Engineer: A tyrosine sits on a loop at this site, just beyond a short run of strands. The target is the bacterial large ribosomal subunit protein uL18, and the binder is a nanobody.

Target sequence: MSTRLIKKNRSKKKLDYDQHVVVVYRSNKNIVAQLIEPKTKKTLATANSYQEKGTKIERSTKVGLKMADIIKKKKITKVLFDRNGYLYHGRVKALAESIRENNVNI

Starting nanobody: QVQLQESGGGLVQAGGSLRLSCAASGNLDNLVLMGWYRQAPGKEREFVAGIQLGEPPGYADSVKGRFTISRDNAKNTVYLQMNSLKPEDTAVYYCAVILLDRGGPRGIYDYWGQGTQVTVSS

This is the structural model for those sequences.
Amino acid sequence: MSTRLIKKNRSKKKLDYDQHVVVVYRSNKNIVAQLIEPKTKKTLATANSYQEKGTKIERSTKVGLKMADIIKKKKITKVLFDRNGYLYHGRVKALAESIRENNVNI
Amino acid sequence: QVQLQESGGGLVQAGGSLRLSCAASGNLDNLVLMGWYRQAPGKEREFVAGIQLGEPPGYADSVKGRFTISRDNAKNTVYLQMNSLKPEDTAVYYCAVILLDRGGPRGIYDYWGQGTQVTVSS
């Protein structure tokens, strides 16, 4: 009997280029966004919903606003959005759209 | 898996001080937040203070200027210095550690202590 290793190749394409990435993480109650430097893969900043008030959507929008402020302060003009395997709707969409609406090319 | 041990709660008169400690054991890779929440009787658990990667500590508006959070990285321990305590600070205080799950569905793991009672009498 042979053992088969099944290796899933995640689509991390284009993350090695000179573009920063905003990656999202979600739980039932909270959402986190991280700003990642593409070449080093270092986390430059993290924004989270744990101290935000409001509905889950409102809190996600506030996380996007915080991330947009960080991105602008670092003088970064364009980021790629990594939805991290979540569907692009609801809280994930609210976060990403908040970044775009706050003048970050995403 | 992460385990949390809180200590330092108790009974204190208004205007007094207490220092809470939370020792974390286990793997703290991918830390988002290490901090404190509280829950008063009949109320929802609320954020008090937290230390997060690459940012200054965060505080709830109700405790700014009175509480100070700090961390001893060598001991994986977070402290909450609570000064100028008021009766409305009476609550069970919970240590929290929030980690990212980078290996699975890329979610978030929340770990909580059992809580320590803080009672502030007038």

How do they meet?

Analyst: Every structure and binding outcome here is computed, not measured. Numbering runs sequentially along each chain, without an antibody scheme. That tyrosine is the target's Tyr50, met by the binder's Leu33, Ile98 and Asp110. The binder's CDR3 loop also lies across the strands carrying target Tyr25, Val32 and Gln34, while its CDR2 reaches target Thr43 and Asn48.

Engineer: The starting design is our incumbent, the best so far. Does Leu100Gln leave its predicted affinity intact?

Analyst: No, predicted affinity drops sharply. Binder Leu100, in CDR3, rests against target Tyr25, Val32 and Gln34. With glutamine, no reliable binding arrangement emerges. The likely reason is that leucine covers a largely nonpolar patch, where an amide would give up water without finding good partners.

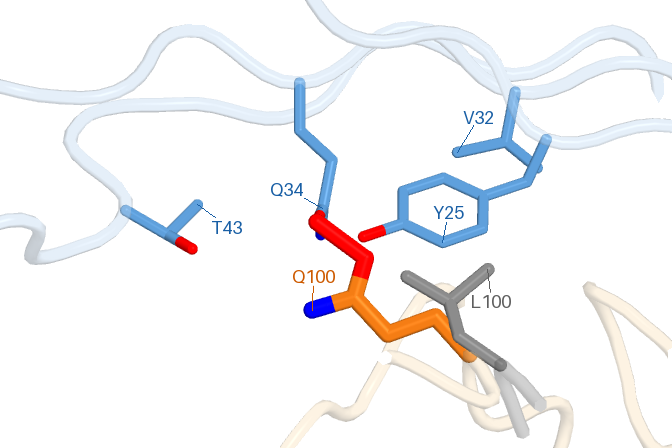
Leu100Gln beside target Tyr25, Val32, Gln34 and Thr43, with the old side chain gray, the new one orange and target residues blue. Only one of the repeated predictions is pictured each time, with dashes for its possible hydrogen bonds; a bond that most other predictions lack is treated as absent in the text.

Engineer: Is Gly104Lys + Arg106Trp + Ile108Gln + Asp110Trp predicted to bind better, worse or the same as the incumbent?

Analyst: Far worse. In the incumbent's CDR3, Gly104 has no stable contact, Arg106 hydrogen-bonds to target Asn84, Ile108 nestles among target Tyr25, Arg26, Ser27, Ile31 and Val32, and Asp110 hydrogen-bonds to target Tyr50. The variant cannot be placed with confidence, and with four simultaneous changes I can't assign the blame.

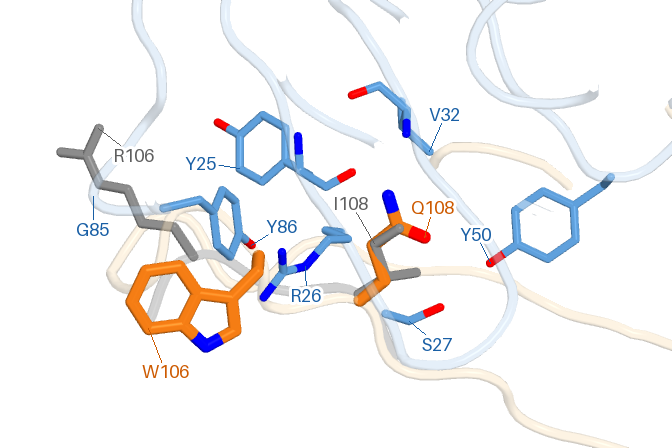
Arg106Trp and Ile108Gln, overlaid on the earlier design's pose, near target Tyr25, Arg26, Val32, Tyr50 and Tyr86.

Engineer: Does Ile108Asn alone lose or gain predicted affinity?

Analyst: It loses a great deal. The binder's isoleucine fits against the target's strands around Tyr25, Ile31 and Val32, whereas asparagine leaves the complex without a dependable pose. A shorter, polar side chain probably cannot fill that hydrophobic space. The glutamine in the previous round may have had similar trouble.

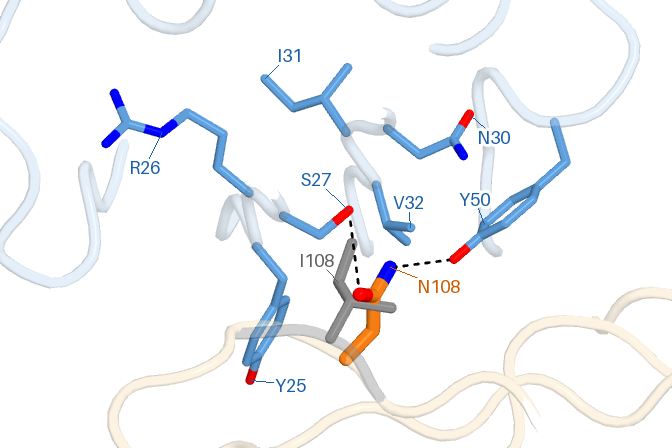
Ile108Asn among target Tyr25, Arg26, Ser27, Ile31 and Val32.

Engineer: Claim: the Asp110Gly variant and the incumbent are predicted to bind about equally. True or false?

Analyst: True, about equally. Glycine gives up both the hydrogen bond and the packing with target Tyr50, while binder Asn30 picks up a hydrogen bond to target Thr43. Either that compensates or the aspartate contributes little. The incumbent stays.

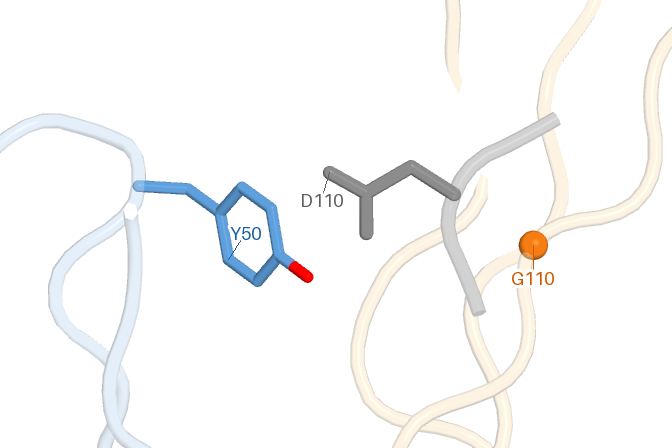
Asp110Gly next to target Tyr50.

Engineer: Could Gly104Asp give the binder a tighter modelled hold?

Analyst: No, the modelled hold stays similar. The glycine has no lasting contact, and aspartate only grazes target Tyr25. Elsewhere, binder Val32 and Leu53 engage target Thr46 and binder Pro105 meets target Asn84, but binder Arg106 loses its hydrogen bond to Asn84. The shifts seem to even out, and the substitution is not kept.

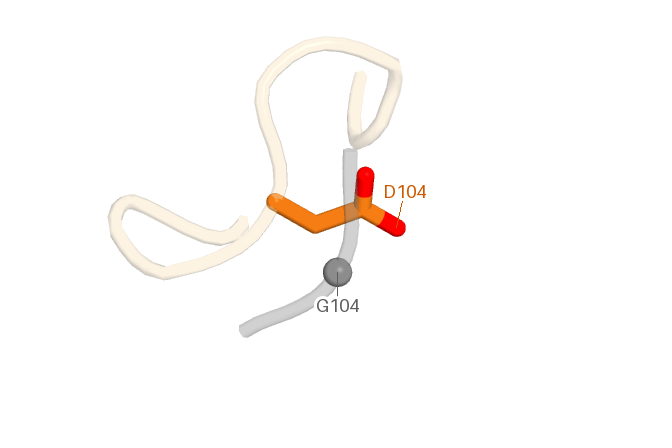
Gly104Asp, with no target residue near enough to be drawn.

Engineer: Would Ile98Phe be expected to bind better or worse than the incumbent?

Analyst: Neither; about the same. Both side chains lean on target Tyr50 from CDR3, and binder Arg106 again loses its bond to target Asn84. The position apparently accepts either hydrophobic shape, with no net benefit from a ring. Ile98 stays.

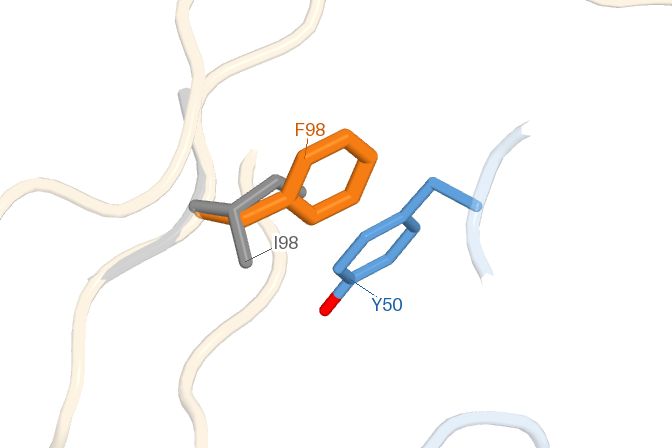
Ile98Phe against target Tyr50.

Engineer: Does Gln52Glu + Ile98Tyr preserve the predicted affinity?

Analyst: No, it falls steeply in the prediction, and the pose becomes uncertain. Binder Gln52, in CDR2, hydrogen-bonds to target Asn48; glutamate adds a charge and cannot donate a hydrogen bond. Since phenylalanine is tolerated at binder position 98, ring size is an unlikely culprit, but tyrosine's hydroxyl could be. Neither substitution is tested alone.

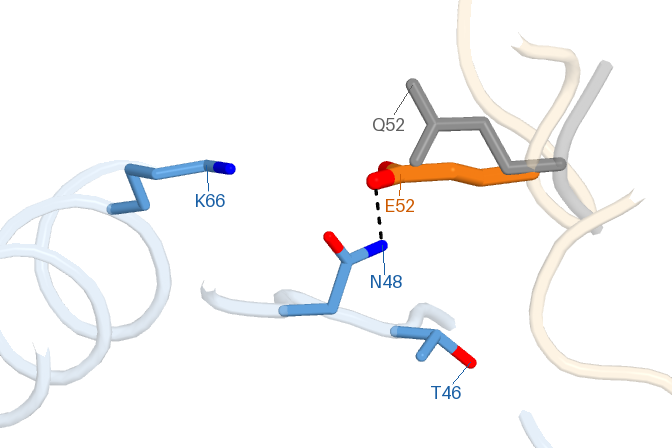
Gln52Glu near target Thr46, Asn48 and Lys66.

Engineer: Is Arg102Thr better, worse or the same for predicted binding?

Analyst: Better, and it becomes the incumbent. The CDR3 arginine only brushes target Tyr25, Gln34 and Thr43. Threonine settles against Tyr25 and makes a hydrogen bond, involving backbone, with target Lys8, although binder Arg106 loses its bond to target Asn84. Removing a long, positive side chain near the target's lysine-rich opening stretch plausibly lets the loop sit more comfortably.

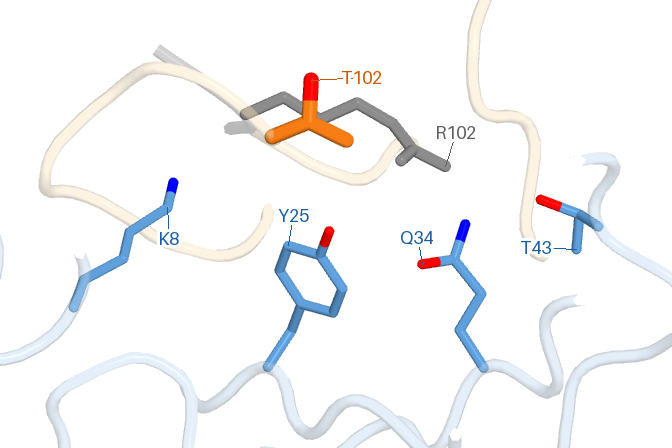
Arg102Thr with target Lys8, Tyr25, Gln34 and Thr43.

Engineer: Relative to that incumbent, does Gly54Phe lose or gain predicted affinity?

Analyst: It gains, so Phe54 is carried forward. The CDR2 glycine scarcely reaches target Leu44 and Ala45, while phenylalanine lies across both and Thr46, probably covering strand surface that was left unused. New salt bridges join binder Glu55 to target Lys66 and binder Asp61 to target Lys53. In exchange, binder Leu53, Glu55 and Thr102 lose their packing with target Thr43, Ile70 and Tyr25, respectively.

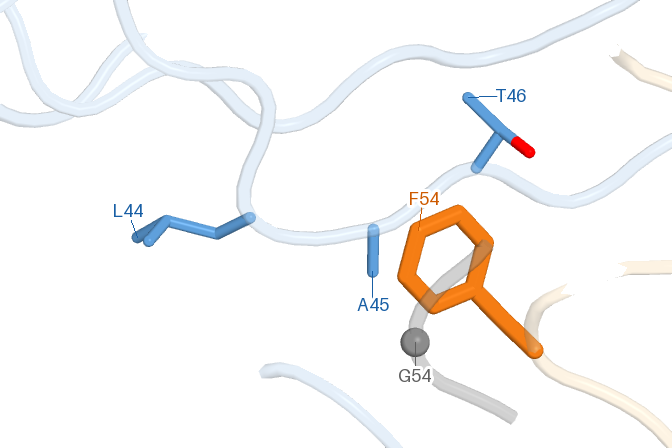
Gly54Phe over target Leu44, Ala45 and Thr46.

Engineer: Claim: Ile108Trp leaves predicted binding about equal to the incumbent's. True or false?

Analyst: False; it is predicted to bind far worse. Binder Ile108 sits against target Tyr25, Arg26 and Val32, and tryptophan yields no trustworthy pose. Together with the asparagine result, this suggests that both fit and hydrophobicity matter: the indole is nonpolar enough, but probably too large.

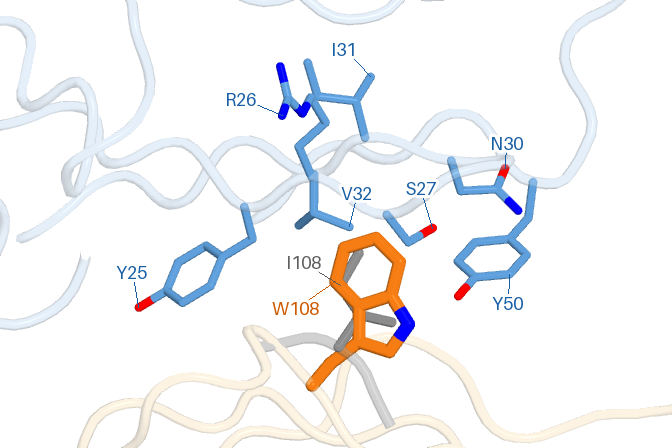
Ile108Trp among target Tyr25, Arg26, Ser27, Ile31 and Val32.

Engineer: Could Gly107Glu + Asp110Glu tighten the modelled hold?

Analyst: Yes, the modelled hold is tighter, and both CDR3 substitutions enter the incumbent. Binder Gly107 hardly contacts target Tyr25, whereas Glu107 forms a salt bridge with target Arg4. The longer binder Glu110 keeps the hydrogen bond to target Tyr50 and adds packing that the aspartate lacks at this stage. Binder Arg106 loses contact with target Tyr25 and its intermittent bond to Asn84. An extra acid should suit this basic target, but the credit belongs to the pair.

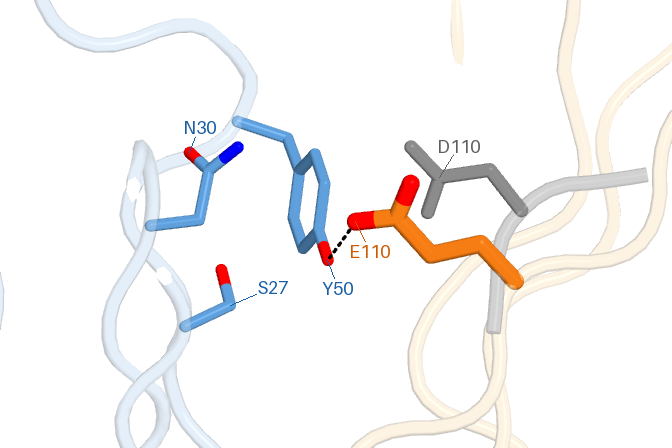
Asp110Glu beside target Ser27, Asn30 and Tyr50.

Engineer: Would Gly58Leu + Thr102Ile + Pro105Ser + Tyr109Leu be expected to bind better or worse?

Analyst: Better, and all four are adopted. In the binder's CDR2, Leu58 trades glycine's backbone hydrogen bond with target Gln51 for packing against it. In CDR3, Ile102 presses on target Gln34, which threonine only skims. Ser105 lacks proline's backbone bond to target Lys8, and position 109 has no persistent contact either way.

Binder Tyr37 also gains a hydrogen bond to the backbone of target Tyr50. Binder Phe54 shifts from target Thr46 toward Thr43, and binder Glu55 leaves target Lys66 for Ile70. Added nonpolar contact may explain the gain, but no single substitution is isolated.

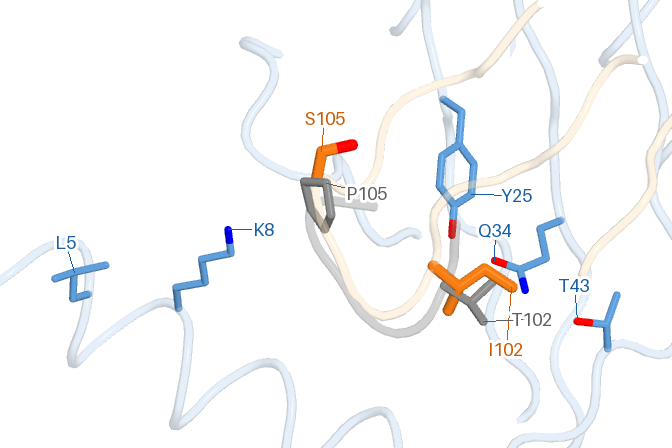
Thr102Ile and Pro105Ser near target Leu5, Lys8, Tyr25, Gln34 and Thr43.

Engineer: Does Tyr59Val leave the predicted affinity intact?

Analyst: Yes, predicted affinity is intact, with no clear gain. Either side chain at this CDR2 position makes only glancing contact with target Gln51, so the ring seems to add little at the interface. The incumbent keeps Tyr59.

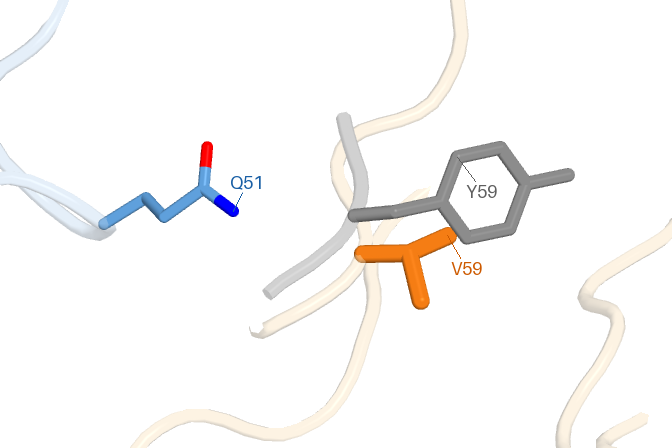
Tyr59Val beside target Gln51.

Engineer: Is Leu53Glu + Leu58Gln predicted to be better, worse or the same?

Analyst: About the same, so neither is kept. Binder position 53 has no steady partner before or after. Gln58 loosens the leucine's contact with target Gln51, and binder Glu55 slips off target Ile70. These CDR2 positions appear tolerant of polar residues, which cautions against crediting Leu58 for the earlier gain.

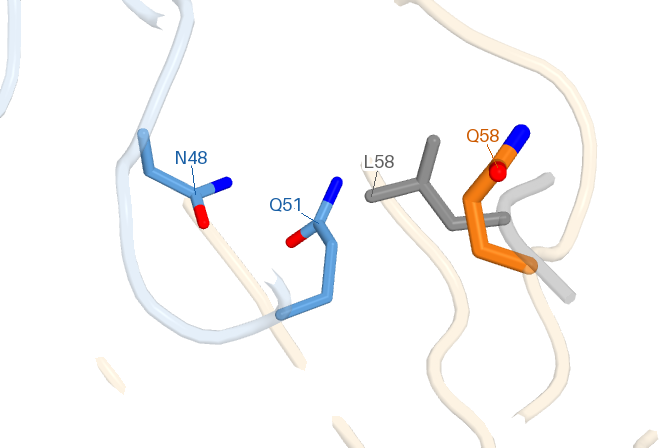
Leu58Gln near target Asn48 and Gln51.

Engineer: Does Ile98Leu + Leu100Gln + Ile102Asn + Glu110Ser lose or gain predicted affinity?

Analyst: It loses heavily, and no convincing pose remains. In the incumbent, binder Ile98 and Glu110 hold target Tyr50, Leu100 covers target Tyr25, Val32 and Gln34, and Ile102 meets Gln34. Leu100Gln is very damaging by itself in the starting design, so it could account for this, although the other three may contribute.

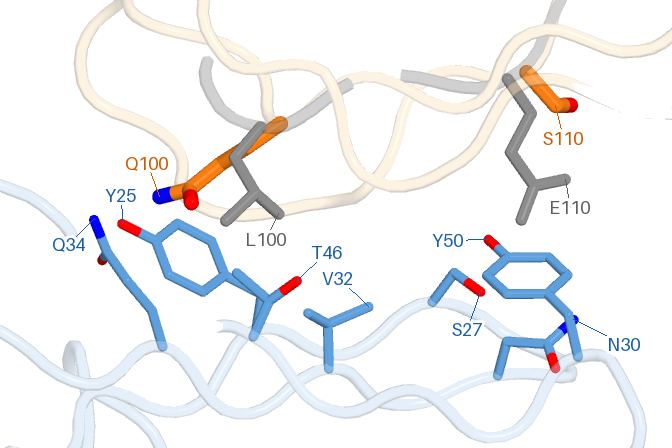
Leu100Gln and Glu110Ser, overlaid on the earlier design's pose, with target Tyr25, Val32, Gln34 and Tyr50.

Engineer: Claim: in the present incumbent, Ile108Trp leaves predicted binding about equal. True or false?

Analyst: False; predicted binding is again far worse. The binder's isoleucine contacts target Tyr25, Arg26, Ile31 and Val32, and with tryptophan the placement is unreliable. The intervening substitutions apparently make no room for a larger side chain.

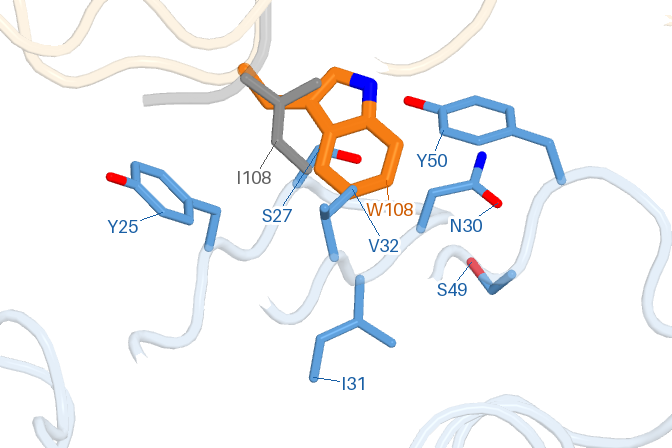
Ile108Trp, overlaid on the earlier design's pose, among target Tyr25, Ser27, Ile31, Val32 and Tyr50.

Engineer: Which design comes out best overall?

Analyst: The incumbent from round twelve: QVQLQESGGGLVQAGGSLRLSCAASGNLDNLVLMGWYRQAPGKEREFVAGIQLFEPPLYADSVKGRFTISRDNAKNTVYLQMNSLKPEDTAVYYCAVILLDIGGSREILEYWGQGTQVTVSS

It differs from the start by Gly54Phe + Gly58Leu + Arg102Ile + Pro105Ser + Gly107Glu + Tyr109Leu + Asp110Glu. It is predicted to bind far better, with a confidently modelled interface. Binder Arg106 now hydrogen-bonds to target Asn84 and forms a salt bridge with target Asp82, despite lying near the like-charged target Lys12. The earlier bridge from binder Glu107 to target Arg4 is not among the final contacts.

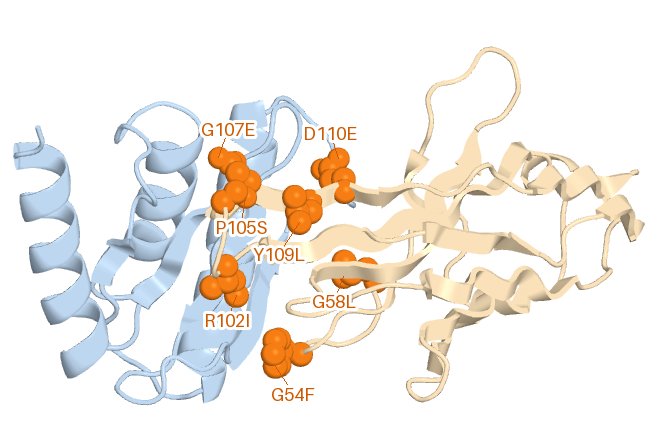
The whole final complex, with the target pale blue, the binder pale orange and side chains that differ from the start as orange spheres.

Engineer: So what does this target want from a binder?

Analyst: The predictions favor medium-sized aliphatic side chains on the strand surface around target Tyr25 and Val32, supplied by binder Leu100 and Ile108. They also favor phenylalanine at binder position 54, over target Leu44 and Ala45, and a compact, uncharged residue instead of arginine at 102.

Around target Tyr50, isoleucine or phenylalanine serves at binder position 98. Glutamate at 110 and 107 is favored as a pair, though the hydrogen bond from 110 looks dispensable in the starting design. Binder positions 53, 58, 59 and 104 tolerate the changes tried.

The predictions argue against polar amides at binder positions 100 and 108, against combining Glu52 with Tyr98, and against tryptophan where Ile108 fits.